Student: What is the target, and where is its binding site?

Tutor: It is a bacterial protein of the glyoxalase/bleomycin resistance protein/dioxygenase family. The modelled site combines helical surface with nearby strands and loops, and mixes charged side chains with small nonpolar ones.

Student: The target sequence is: MIDQCSLHVTDLERSRSFYDAALGRLGIPTGRPERSGVHWAREGGEAFSINAVRPGHNGRQVREAHLAFVARSRPAVDAFHAAALRAGGRNDREPGLRPEYHPNYYAALVLDPDGHRIEAVCHVPD

The starting binder is an antibody Fv: VH: EVQLVQSGAEVKKPGSSVKVSCKASGGSFTKSGYSWVRQAPGQGLEWMGGIIPILDDANYAQKFQGRVTITADESTSTAYMELSSLRSEDTAVYYCARLLGYEVLEPASWGQGTLVTVSS VL: NFMLTQPHSVSESPGKTVTISCTRSSGSIERDYVYWYQQRPGSAPTTVIYRYDKRPSGVPDRFSGSIDSSSNSASLTISGLKTEDEADYYCQSHDSSSNHAVFGGGTKLTVL

How should I read the comparisons?

Tutor: The structures and the changes in binding are all computed predictions, with no measurement to confirm them. HC and LC mark the binder's heavy and light chains, each numbered sequentially. Every step makes a swap in the incumbent, the best design so far, and is judged against it.

Student: If HC L55E is made in CDR-H2, would you call the result a stronger or weaker binder?

Tutor: Weaker, by prediction, so the start remains the incumbent. Glutamate puts a negative charge where leucine offers a nonpolar surface, and burying a charge is often costly. But neither design settles into a reliable pose, so I can't tie the result to a contact.

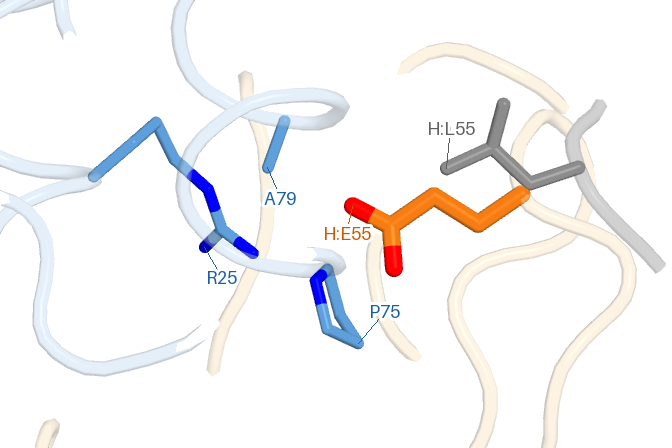
HC L55E near target R25, P75 and A79, with the old binder laid onto the new pose, the old side chain gray, the new one orange and target residues blue. Only one of the repeated predictions is pictured each time, with dashes for its possible hydrogen bonds; the description keeps to bonds found in a majority of the models.

Student: Would HC Y102W, in CDR-H3, make the binder hold the target more firmly?

Tutor: No, less firmly in the model, and tyrosine stays. Tryptophan keeps the position aromatic, but it is bulkier and lacks the hydroxyl. With the binder's placement uncertain before and after, there is no telling which difference matters.

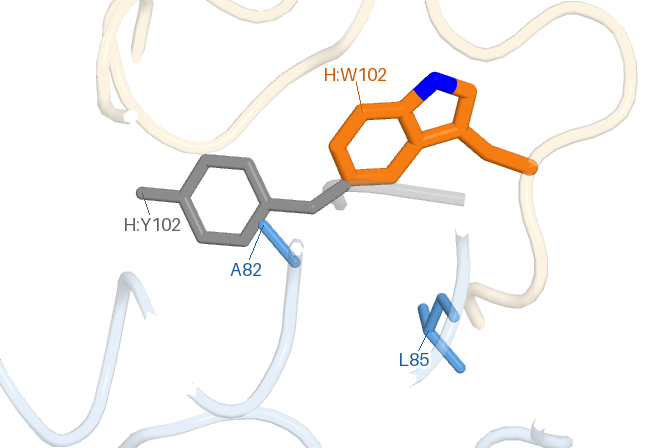
HC Y102W near target A82 and L85, with the old binder laid onto the new pose.

Student: Is binding diminished in the HC I52N variant?

Tutor: Yes, predicted binding is diminished, and the swap is dropped. This CDR-H2 position trades a branched hydrocarbon for a polar amide. It may prefer a nonpolar side chain, though neither version docks convincingly enough to show a partner.

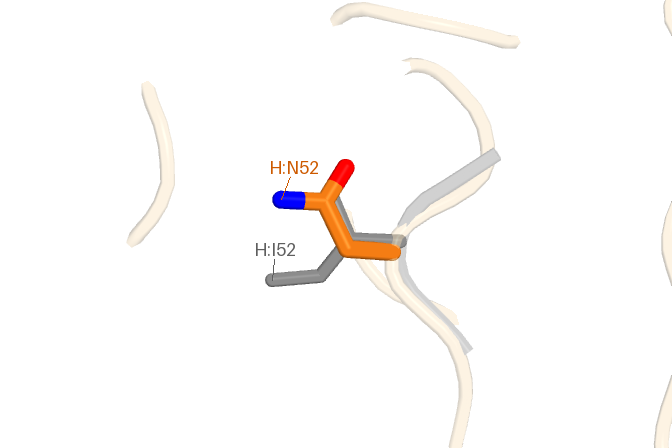
HC I52N, with the old binder laid onto the new pose and no target residue close enough to draw.

Student: With HC I54Y, is binding tightened or loosened?

Tutor: Loosened, by the look of the prediction, so we still carry the starting design. Tyrosine brings a large ring and a polar tip into CDR-H2 in place of the more compact isoleucine. Both poses are doubtful, so contacts can't explain the result.

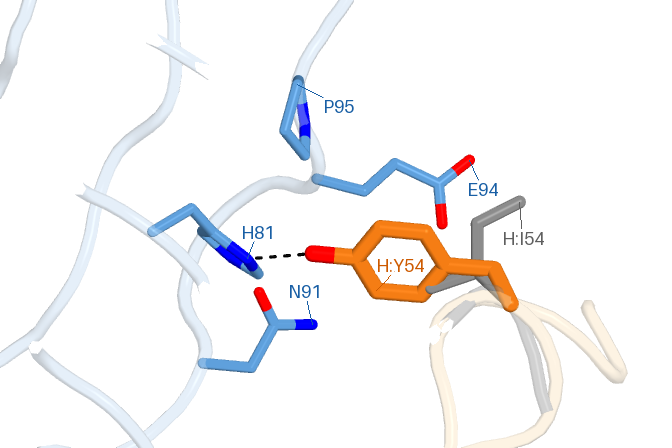
HC I54Y near target H81, N91, E94 and P95, with the old binder laid onto the new pose.

Student: Does HC P107I give a stronger or weaker binder?

Tutor: Stronger, as computed, and it becomes the incumbent. The binder now has a credible pose, yet the new isoleucine in CDR-H3 makes no lasting contact with the target. Proline restricts the backbone and lacks an amide hydrogen, so replacing it may let the loop take a more suitable shape. That would be an indirect effect, and it is only an inference.

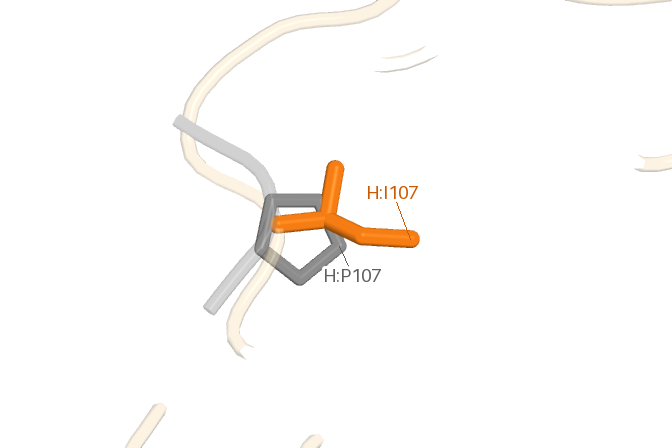
HC P107I, with the old binder laid onto the new pose and no target residue near enough to show.

Student: Would the binder hold on more firmly with HC A58V?

Tutor: No, far less firmly, the model says, so alanine is kept. This CDR-H2 alanine has no steady contact with the target, yet with valine the binder loses its well-defined pose. Perhaps the two extra methyl groups crowd neighbouring binder residues and disturb the loop. A position can be sensitive without touching the target.

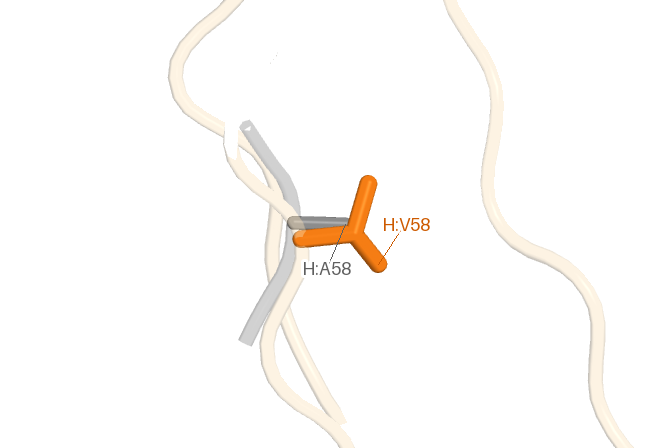
HC A58V, with no target residue close enough to draw.

Student: Is binding diminished by HC E106G, in CDR-H3?

Tutor: No, it is predicted to be enhanced, and the swap is carried forward. Neither glutamate nor glycine touches the target consistently here, but contacts change elsewhere. HC V104 comes to rest against target R86, LC Y33 meets target R90, and LC R51 forms a salt bridge with target E94. Meanwhile HC E103 loses its hydrogen bond to target N91. Glycine removes a charge and frees the backbone, either of which might help both chains settle against the site.

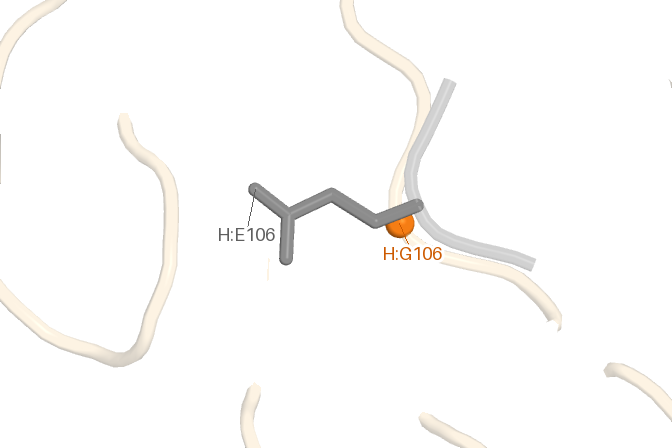
HC E106G, with no target residue near enough to show.

Student: With LC H94R, is binding tightened or loosened?

Tutor: Tightened, going by the model, which makes this the incumbent. The histidine in CDR-L3 has no stable partner on the target, whereas arginine hydrogen-bonds to the backbone of target L85 and G89. Its long side chain ends in several hydrogen-bond donors, which plausibly suits it to reaching backbone carbonyls where a helix gives way to a loop.

The surroundings shift too. HC I54 gains contact with target D78, and HC E103 lies against target N91 and recovers its hydrogen bond there. Packing is lost between HC L55 and target A79, HC D57 and target R86, and HC Y102 and target H81, so the arginine's own bonds may be only part of the reason.

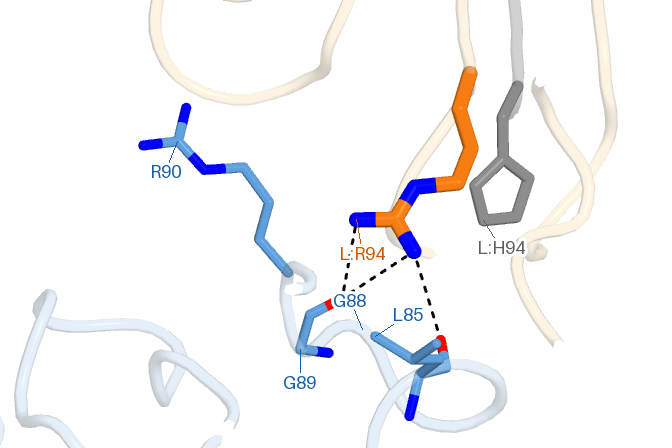
LC H94R with target L85, G88, G89 and R90.

Student: If LC Y33L is made, is the binder stronger or weaker?

Tutor: Much weaker in the prediction, so tyrosine stays. From CDR-L1, it lies against target R90 and hydrogen-bonds to the backbone of target N91. Leucine keeps neither contact, probably because it lacks the flat ring, the reach and the hydroxyl. The backbone hydrogen bond between LC E30 and target R90 also goes. HC L55 regains target A79, and LC R31 no longer sits close to the like-charged target R14, but these changes evidently don't compensate.

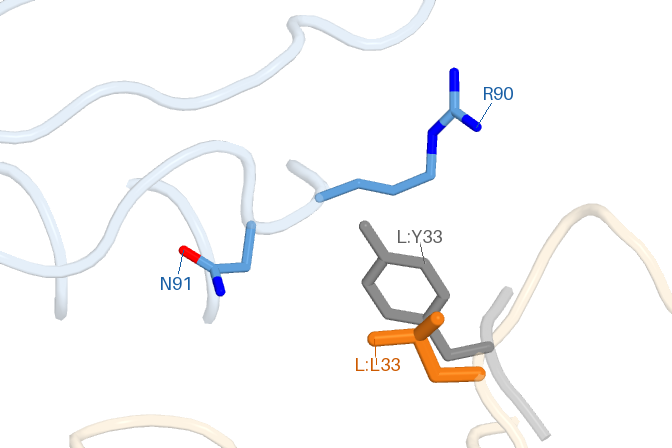
LC Y33L with target R90 and N91.

Student: Would LC E30R give a firmer hold on the target?

Tutor: No, the expected hold is about as firm as before, and the incumbent stands. Glutamate and arginine both make a backbone hydrogen bond with target R90 from this CDR-L1 position. A bond made through the main chain need not depend on the side chain, which may be why even a charge reversal is tolerated.

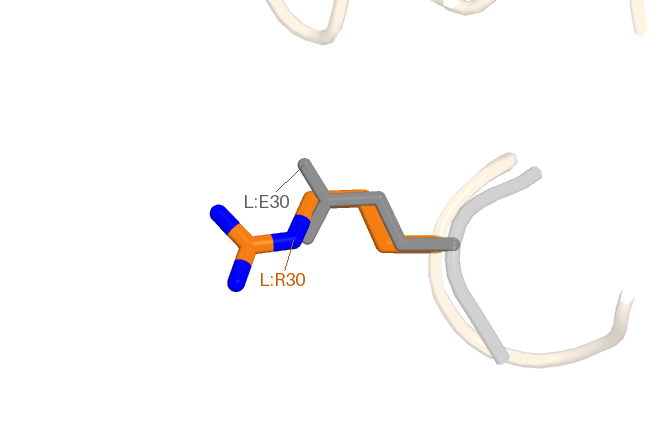
LC E30R, with no target residue close enough to draw.

Student: Is binding diminished in the HC N59A variant?

Tutor: Yes, greatly diminished as computed, and the swap is rejected. Asparagine at this CDR-H2 position only grazes target R86, and so does alanine. The variant even adds contact between HC Y102 and target H81, and a hydrogen bond from LC N99 to the backbone of target R86. The contacts don't explain the drop. The amide might support the local structure in a way a methyl group can't.

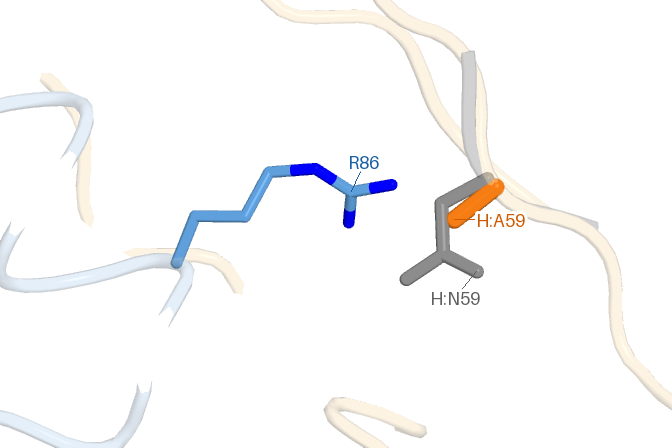
HC N59A with target R86.

Student: Does HC L55F tighten or loosen binding?

Tutor: It loosens it sharply, judging by the prediction, so leucine remains. In the incumbent, leucine nestles against target R25, A82 and A83. Phenylalanine keeps the first two but trades target A83 for R86. Elsewhere, HC I54 loses target D78, HC V104 gains target R86, and LC N99 switches from packing against that arginine to bonding with its backbone. The rigid ring may fit the alanine patch poorly and displace its neighbours, even though it is also hydrophobic.

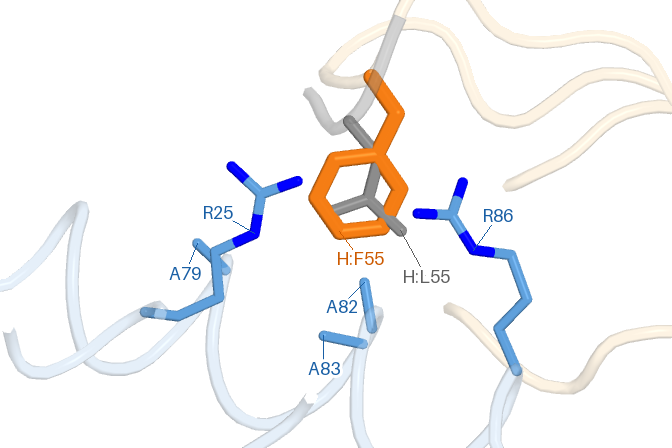
HC L55F with target R25, A79, A82, A83 and R86.

Student: Would you call the LC R51T variant a stronger or weaker binder?

Tutor: Far weaker, by prediction, and arginine is retained. In CDR-L2 it forms the salt bridge with target E94, while the threonine variant can't be placed on the target with any confidence. Threonine is short and uncharged, so it is a poor substitute opposite a carboxylate. I infer that the charge pair helps anchor the light chain.

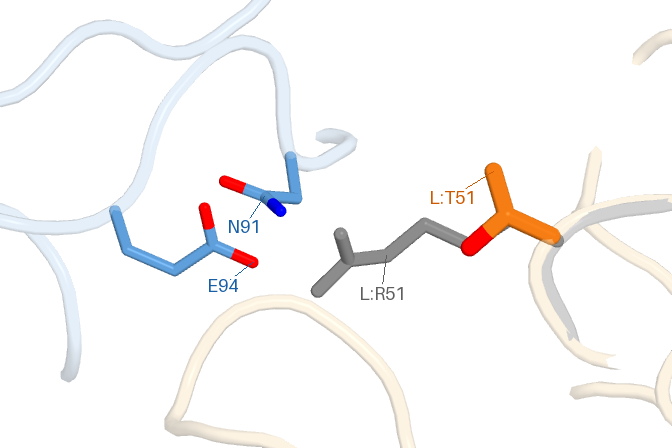
LC R51T near target N91 and E94, with the variant laid onto the earlier design's pose.

Student: With HC N59Q, would the binder grip more firmly?

Tutor: No, the modelled grip is about the same, so the incumbent keeps asparagine. Glutamine carries the same amide one carbon further out and rests against target R86, which asparagine only brushes. LC Y33 also gains packing with target N91, but the extra contact brings no clear benefit. Set beside the alanine result, this suggests that having the amide matters more than its exact reach.

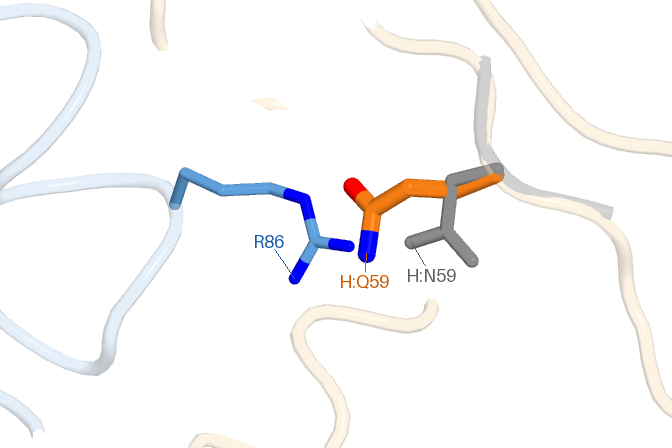
HC N59Q with target R86.

Student: Is binding diminished by HC I52L?

Tutor: No, it is enhanced in the prediction, and this becomes the incumbent. Both isoleucine and leucine lie against target R86, so there is no new partner to explain the gain. Arginine offers a hydrocarbon stretch as well as a charged tip, and leucine, which branches further from the backbone, may fit it more comfortably. A nonpolar preference would also agree with the asparagine result, though that comes from a design with an uncertain pose.

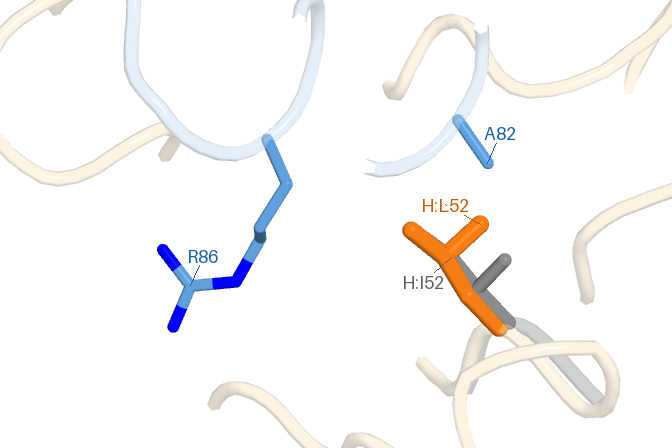
HC I52L with target A82 and R86.

Student: Which design comes out best overall?

Tutor: The one combining HC I52L, HC E106G, HC P107I and LC H94R. It is predicted to bind far better than the start, with a confidently modelled interface. Its sequence is: VH: EVQLVQSGAEVKKPGSSVKVSCKASGGSFTKSGYSWVRQAPGQGLEWMGGILPILDDANYAQKFQGRVTITADESTSTAYMELSSLRSEDTAVYYCARLLGYEVLGIASWGQGTLVTVSS VL: NFMLTQPHSVSESPGKTVTISCTRSSGSIERDYVYWYQQRPGSAPTTVIYRYDKRPSGVPDRFSGSIDSSSNSASLTISGLKTEDEADYYCQSRDSSSNHAVFGGGTKLTVL

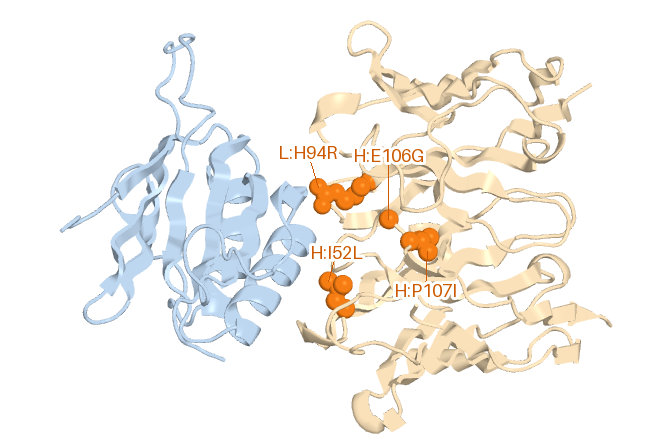
The whole final complex, with the target pale blue, the binder pale orange and the side chains that differ from the start as orange spheres.

Student: So what does this target want from a binder?

Tutor: Along the helical surface, the predictions favor medium-sized aliphatic side chains: HC L52 against target R86, HC I54 against target D78 and A79, and HC L55 against target R25, A82 and A83. HC Y102 adds a ring over target D78 and A82. An amide suits HC position 59, which in the final model lies against target R86, as does LC N99. Salt bridges join HC K31 to target D78 and HC D57 to target R86, though no swap tests them.

Along the strand and loops, they favor side chains with reach and polar tips: LC R94 for the backbone of target L85 and G89, LC Y33 for target R90 and N91, and LC R51 for target E94. HC E103 also bonds to target N91, and LC position 30 accepts either charge. Away from direct contact, they favor HC G106 and I107, and a small alanine at HC position 58.

They disfavor aromatic replacements at HC positions 54 and 55, tryptophan at HC 102, and asparagine at HC 52 or glutamate at HC 55, although most of those comparisons rest on uncertain poses. The largest predicted penalties, and so the clearest things to avoid, are phenylalanine at HC 55, valine at HC 58, alanine at HC 59, and giving up LC Y33 or LC R51.